The target was the anti-sigma factor antagonist from Micromonosporaceae.

Target sequence: MDNAPAAQGRPRLRIAVEKVGPDEVTVSVRGELDLATADQLRSAISALLNRGAVTCIGLDLRGLDFIDSTGIGTLVVAQRICQQVGVKLRLTAVNAFAARILGVVGVDDSLGLPPAHPDTVDLVGVD

Starting nanobody, numbered sequentially along the chain: QVQLVESGGGLVQPGRSLRLSCAASGYSGTILLMAWYRQAPGKQRELVASIVSPRYIKYADSVKGRFTISRDNGKNTVYLQMNSLKPEDTAVYYCNVDYPPYWGQGTQVTVSS

This is the structural model for those sequences.
């Protein structure tokens, strides 16, 4: 279903979904989450919620390279919608970049930001 | 441009039914949540019902058991089946989608003997 690499040199967002329990999935997000790509994440979440029987969606942001205010808003709104319907949406993994950005804007509490691993909390430029 | 077009409102006697529909046109992205709100004269707008999917639906307590929300993802359309209507249900009903937030112009529902 994924298209060929972006012909115009624009990095693409890549979403992967893995079932990790009978009613739990992990959504892995790689690349850039911004105005141009945010719909891909909304589509992935919509598909999960339409399948039903999901009570927990884990977001794995270890591959996140960039996020702007639209991307942050998309995460916040998706969490709010999931909470309204009784589905937990929370971060299960982050890299140092994502942890810093989400912590600075104050959304880490609503998304359940996991504690930074002592050996993986390093400079943003490492990853 | 995104447009939400409500239809199905009208004047009905208490105890009767109406079915509202709202089609979202001009929107190419994914809509996670669709909802109906209502606003009676002199009151604040209130949520009536919201839907993400058939398994994830929320109703206001005042309409639970009488109203049913549904959606057709292929048409980006949300419906509100309103049964056992009461005068207290008289209001302008607004269609809403969540992020980007868009609102319809509203459709009048009047329940009066």
């Amino acid at each position: 279903m994924d298209n060929a690499p972006a012909a115009q040199g624009r990095p693409r967002l890549r979403i992967a979904v893995e079932k990790v329990g009978p009613d739990e999935v992990t959504v892995s997000v790689r690349g850039e989450l911004d105005l141009a790509t945010a719909d891909q994440l909304r589509s992935a979440i919509s598909a999960l919620l339409n399948r039903g029987a999901v009570t927990c969606i884990g977001l794995d942001l270890r591959g996140l390279d960039f996020i702007d205010s639209t991307g942050i808003g998309t995460l916040v709104v998706a969490q709010r919608i999931c909470q309204q319907v009784g589905v937990k949406l929370r971060l299960t993994a982050v890299n140092a970049f994502a942890a810093r950005i989400l912590g600075v804007v104050g959304v880490d509490d609503s998304l359940g930001l996991p504690p930074a691993h002592p050996d993986t909390v390093d400079l943003v430029g490492v990853d | 441009q995104v447009q939400l077009v409500e239809s199905g409102g009208g004047l009905v006697q208490p105890g009767r039914s109406l079915r509202l529909s709202c089609a979202a046109s001009g929107y190419s992205g994914t809509i996670l949540l669709m909802a109906w709100y209502r606003q009676a004269p002199g009151k604040q707008r209130e949520l009536v019902a919201s839907i993400v999917s058939p398994r994830y639906i929320k109703y206001a307590d005042s309409v639970k058991g009488r109203f049913t929300i549904s959606r057709d993802n292929g048409k980006n359309t949300v419906y509100l089946q309103m049964n056992s209507l009461k005068p207290e249900d008289t209001a302008v009903y607004y269609c809403n989608v969540d992020y980007p937030p868009y609102w319809g112009q509203g459709t009048q529902v009047t329940v009066s003997s």

All structures and binding effects here were computed, not measured.

For the first candidate, T30S/V52A, binding probably deteriorated. In the starting design, the baseline for now, the binder's T30 hydrogen-bonded to target D39 and S43, while its V52 rested against target L49 and V85. Both swaps removed carbon and may have loosened the fit, but the variant had no reliable pose to confirm that.

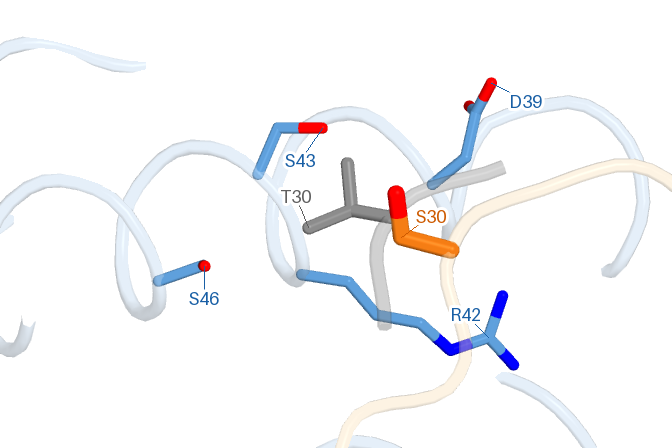
T30S beside target D39, R42, S43 and S46, with the old side chain gray, the new one orange and target residues blue. The close-ups each come from a single predicted structure, whose polar contacts are dashed; some don't hold up in repeat predictions, and the text doesn't count them.

Per the model, V52T/R55M lowered affinity. Threonine kept valine's shape but brought a hydroxyl to a position facing the greasy target pair L49 and V85. Methionine replaced a CDR2 arginine that had leaned on target G52. The model could not place this binder with confidence, so any penalty for that hydroxyl was only an inference.

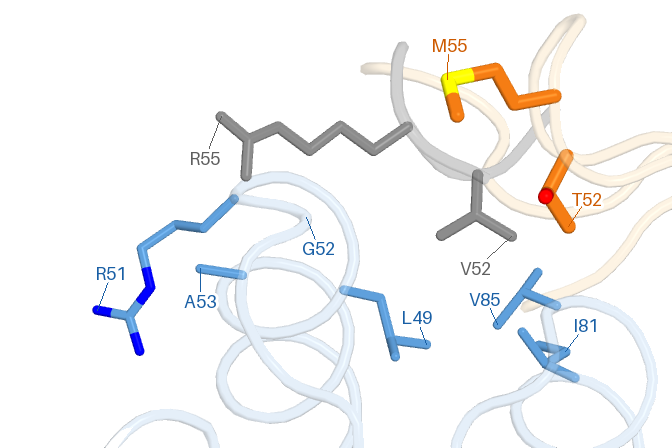
V52T and R55M near target L49, G52, I81 and V85.

With V52F/Y99G in place, the binder was predicted to bind more loosely. A bulky ring replaced the compact valine, and CDR3 gave up the tyrosine that had touched target V77. Crowding at one site or lost packing at the other could have been responsible; no dependable pose emerged.

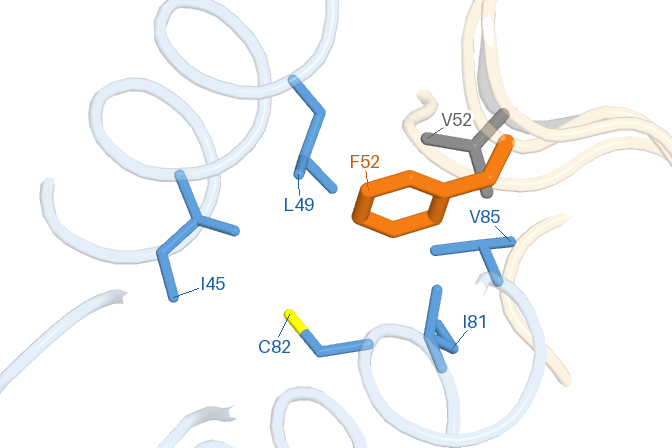
V52F laid onto the baseline's pose, near target I45, L49, I81 and V85.

Carrying R55I/D98T, the binder was expected to attach less firmly. Its D98 had formed a salt bridge with target R80, which neutral threonine could not reproduce. That seemed a larger sacrifice than the arginine's contact with target G52, although the placement was uncertain and the swaps were not separated.

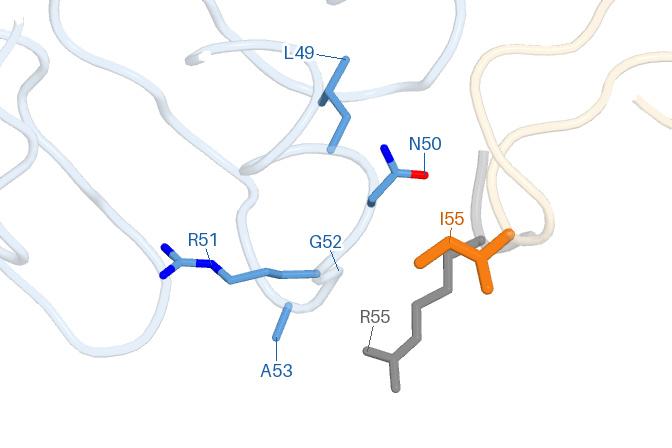
R55I beside target L49, N50, R51, G52 and A53.

For T30N/L32D, predicted binding weakened, and the starting design remained the baseline. The binder's L32 in CDR1 had nestled against target S46 and I81. Aspartate there would have put a charge beside a hydrophobic side chain, while asparagine may have disturbed the hydrogen bonds made by T30. No trustworthy structure was available to check either idea.

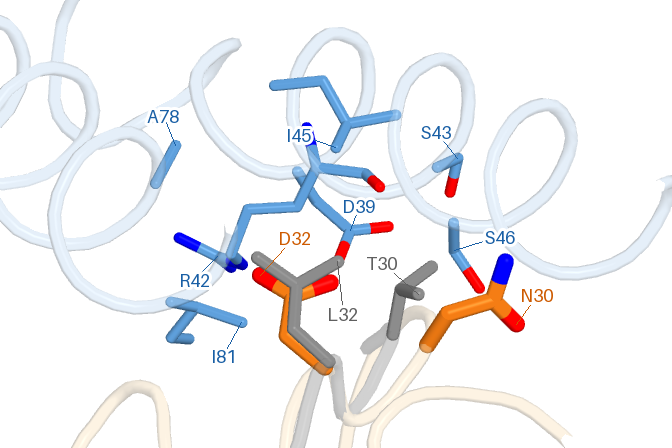
T30N and L32D laid onto the baseline's pose, near target D39, R42, S43, S46 and I81.

According to the model, G29F/P54E boosted affinity. The binder's G29 had only grazed target D39, whereas phenylalanine lay against target R42, whose long side chain offers a good surface for an aromatic ring. Position 54 made no lasting contact before or after. The ring was the more visible explanation, though not an isolated one, and both swaps entered the baseline.

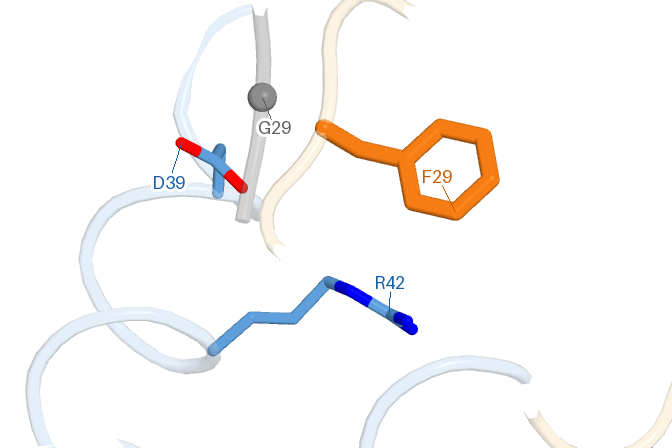
G29F next to target D39 and R42.

Once Y56R/Y99L was introduced, the modelled binder held the target more tightly. Like the tyrosine before it, R56 in CDR2 packed against target L49 and V85, but its backbone hydrogen bonds now went to target L49, R51 and V54 instead of A53 and V54. Arginine plausibly suited this helix end and loop because it pairs a greasy stem with a tip that donates hydrogen bonds.

In CDR3, L99 kept the contact with target R80 and let go of V77, while the binder's L32 picked up target A78. Both swaps were carried forward.

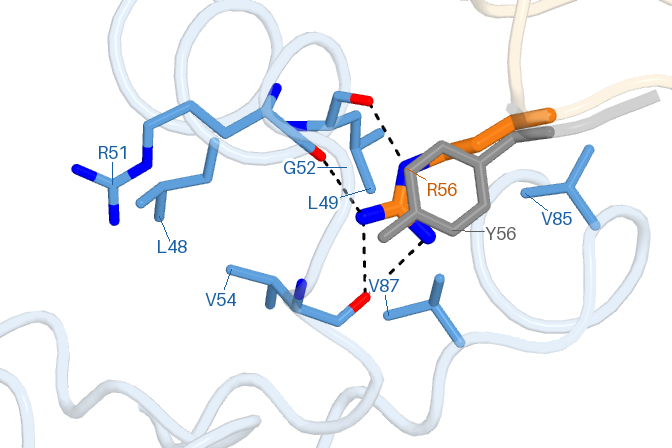
Y56R among target L49, R51, V54, V85 and V87.

Bearing L33M/P100G, the binder was predicted to attach much more firmly. Its L33 had touched target I81, and the longer, more flexible methionine reached Q84 as well. Neither proline nor glycine at position 100 had a steady target contact, though glycine may have let CDR3 settle differently. The added contact alone hardly explained so large a gain. This pair became part of the baseline.

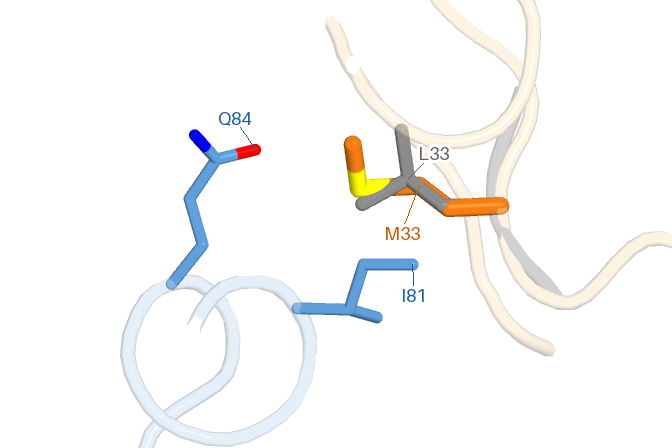
L33M against target I81 and Q84.

For the T30K/S53K variant, computed binding deteriorated sharply. The binder's T30 had been hydrogen-bonding with target D39, R42 and S43, and its S53 with the backbone of target L49. Long, charged lysines probably could not reproduce such close-range bonds, and the model found no convincing pose.

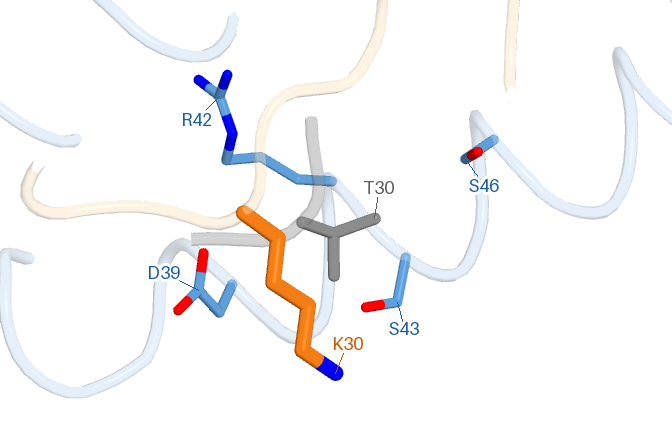
T30K beside target D39, R42, S43 and S46.

Per the model, S50M/K58L reduced affinity. The binder's S50 in CDR2 had hydrogen-bonded to target Q84, and methionine merely packed against it. Position 58 only brushed Q84 with either side chain. Giving up a polar partner for the glutamine's amide was the likeliest cost.

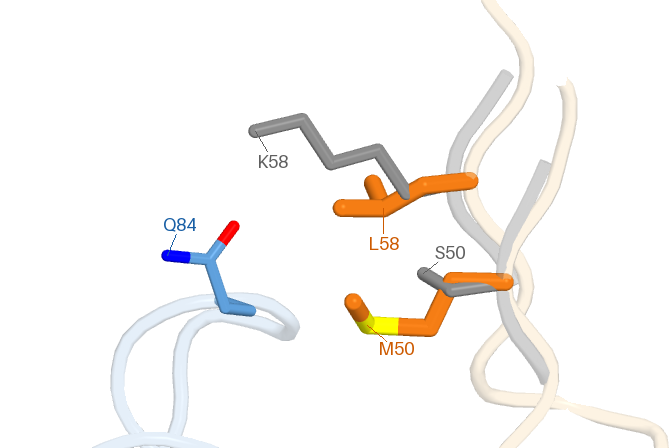
S50M and K58L near target Q84.

With S28R/L99I, the binder was predicted to bind about as before. Arginine at the edge of CDR1 only skimmed target L35 and D39, forming no salt bridge. I99 preserved leucine's packing on target R80 and I81 and added Q84, while the binder's S53 gained packing against target L49. The extra contacts brought no clear benefit, so the baseline stayed.

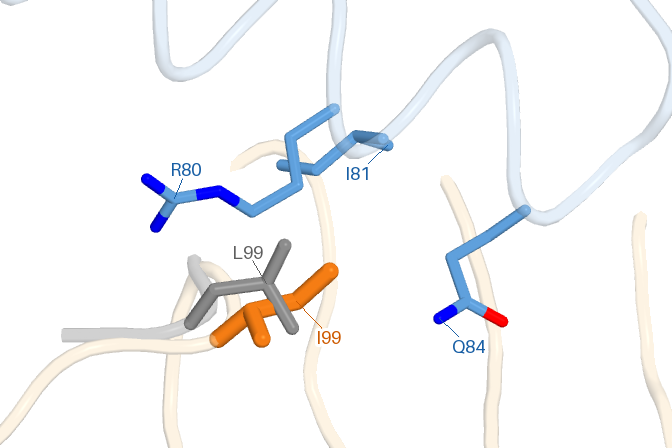
L99I against target R80, I81 and Q84.

Carrying M33Y/L99H, the binder was expected to hold on far less firmly. Y33 kept target I81 but lost Q84. H99 hydrogen-bonded to Q84 but lost I81, and the binder's L32 and D98 slipped off target A78 and I81, respectively. The new hydrogen bond apparently could not repay the loss of packing along this helix.

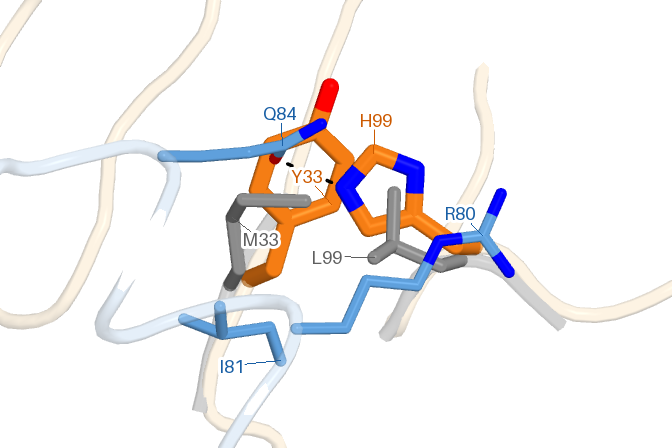
L99H and M33Y around target R80, I81 and Q84.

For F29K/L32F, modelled binding fell steeply. The binder's F29 had covered target D39, R42 and T70, whereas lysine put a positive charge close to the positive R42. F32 spread beyond leucine's footprint to target R42, I45 and V77, yet the binder's D98 lost I81. Charge repulsion and an oversized ring were both plausible causes.

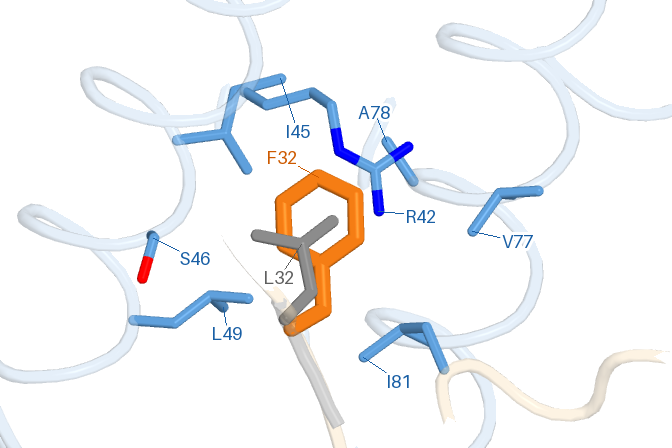
L32F among target R42, I45, S46, V77, A78 and I81.

The model suggested that F29M/R56S lowered affinity. M29 still lay on target D39 and R42, exchanging T70 for A38. Serine was too short to do the work of R56: it touched only target V85 and lost the backbone hydrogen bonds. The binder's R55 found a bond to the backbone of target R51, but that evidently did not compensate.

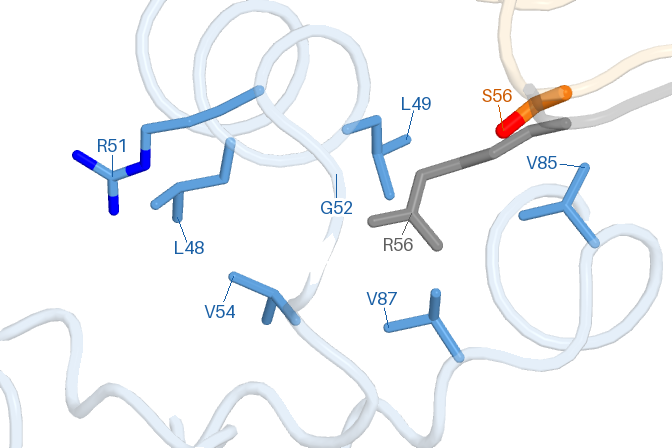
R56S near target L49, V54, V85 and V87.

Once S53G/L99R was made, predicted binding became much looser. Glycine lacked the hydroxyl of the binder's S53, and the hydrogen bond to target L49 disappeared. R99 packed on target R80, I81 and Q84, but brought another positive side chain next to R80. The binder's D98 traded its I81 contact for a backbone hydrogen bond to R80. Either swap could have driven the decline.

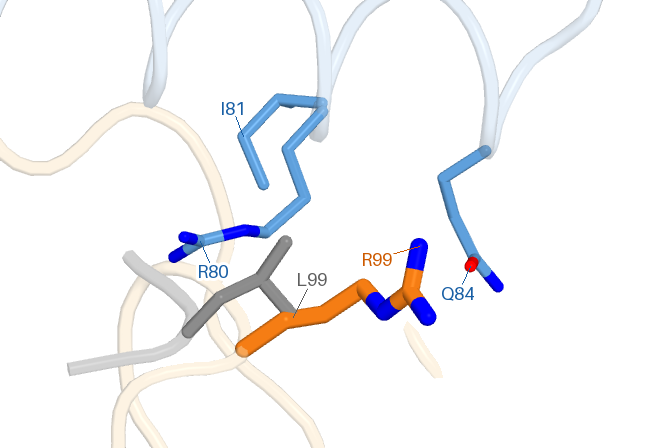
L99R beside target R80, I81 and Q84.

With L32F/L99A, the binder was expected to attach far more weakly. F32 again touched a broad stretch of target, while A99 kept R80, adding a backbone hydrogen bond, but lost I81. Elsewhere, the binder's T30, V52 and D98 lost packing against target S43, V85 and I81, respectively. The ring may have propped the surfaces apart, although it was never tested alone.

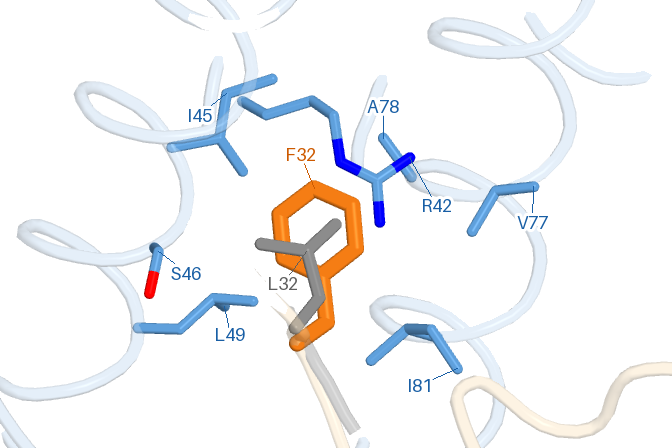
L32F near target R42, I45, S46, V77, A78 and I81.

For D98Y/L99A, binding probably deteriorated a great deal. In this baseline, the binder's D98 formed its salt bridge with target R42 and also touched I81. Tyrosine removed the charge, and alanine cut away most of the neighboring leucine. Both looked costly, but the predicted pose was too uncertain to say more.

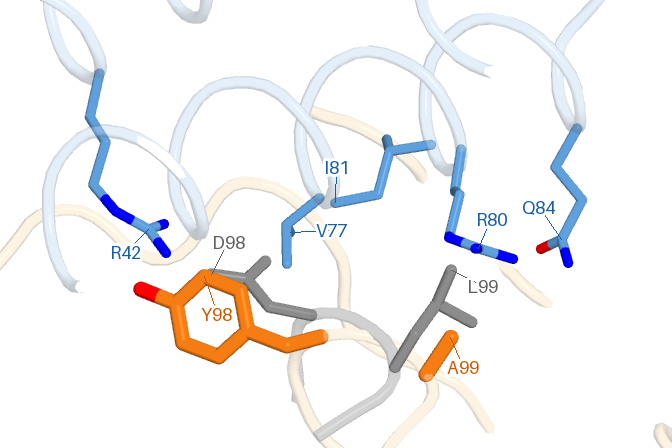
D98Y and L99A laid onto the baseline's pose, near target R42, R80, I81 and Q84.

Per the model, L32I/L99M weakened affinity. M99 kept the same partners as leucine, target R80 and I81. I32 retained I81 but exchanged target S46 and A78 for R42, and the binder's T30 lost its packing on target S43. Isoleucine branches closer to the backbone than leucine, which suggested that shape mattered here along with hydrophobicity.

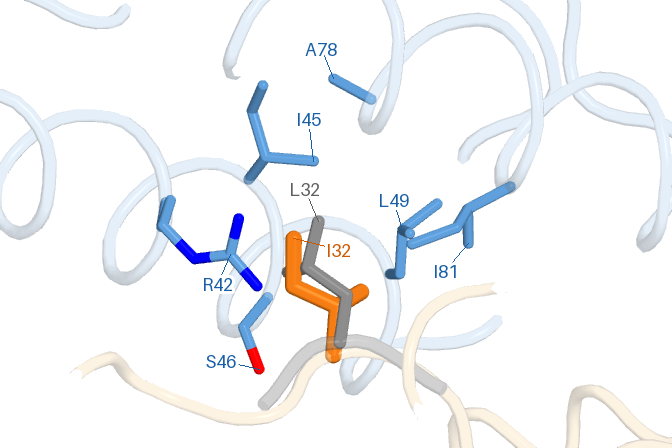
L32I near target R42, S46, A78 and I81.

With V52T/R56Q in place, the binder was predicted to bind far more loosely. Both new side chains made only glancing contacts, so the packing on target L49 and V85 faded and the backbone hydrogen bonds of R56 vanished. The binder's Y27 gained a hydrogen bond to target R42, apparently too little to offset a loosened CDR2.

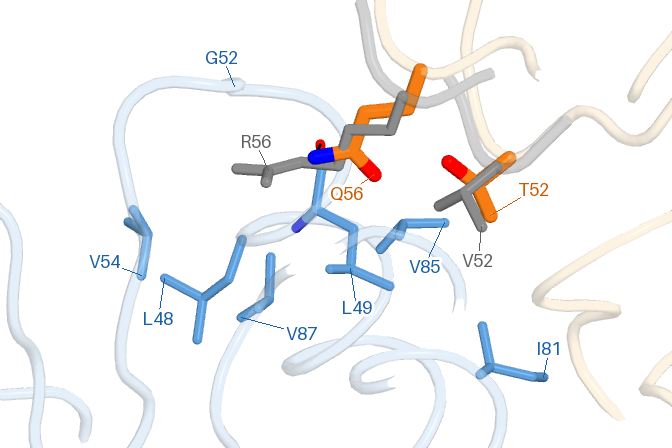
R56Q and V52T near target L49, G52, V54, V85 and V87.

The best design overall was therefore G29F/L33M/P54E/Y56R/Y99L/P100G, with a confidently modelled interface and much better predicted binding than the start.

Final sequence: QVQLVESGGGLVQPGRSLRLSCAASGYSFTILMMAWYRQAPGKQRELVASIVSERRIKYADSVKGRFTISRDNGKNTVYLQMNSLKPEDTAVYYCNVDLGPYWGQGTQVTVSS

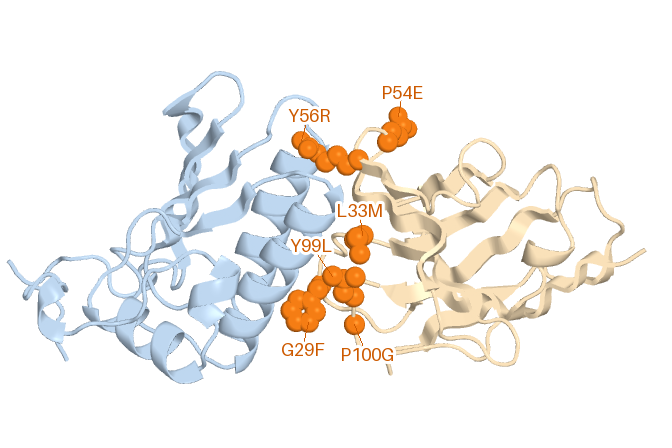
The final complex, with the target pale blue, the binder pale orange and side chains that differ from the start shown as orange spheres.

The predictions favored a binder that covered the target's helical surface around L49, I81 and V85 with moderately sized hydrophobic side chains: leucine at binder position 32, methionine at 33, valine at 52, and leucine or perhaps isoleucine at 99. Around target D39, R42 and S43, they favored phenylalanine at 29, hydrogen-bonding threonine at 30 and negatively charged aspartate at 98. In CDR2, they favored small serines at 50 and 53, bonding to target Q84 and the L49 backbone, and a long arginine at 56 that both packed and bonded to backbone.

Since every swap came with a partner, these preferences remained inferences. The predictions argued against rings at binder positions 32, 33 and 52, polar or charged replacements in the hydrophobic patch, positive charges beside target R42 or R80, and shorter side chains at 56 or very small ones at 99. Touching more of the target was not enough when established packing and hydrogen bonds were lost in exchange.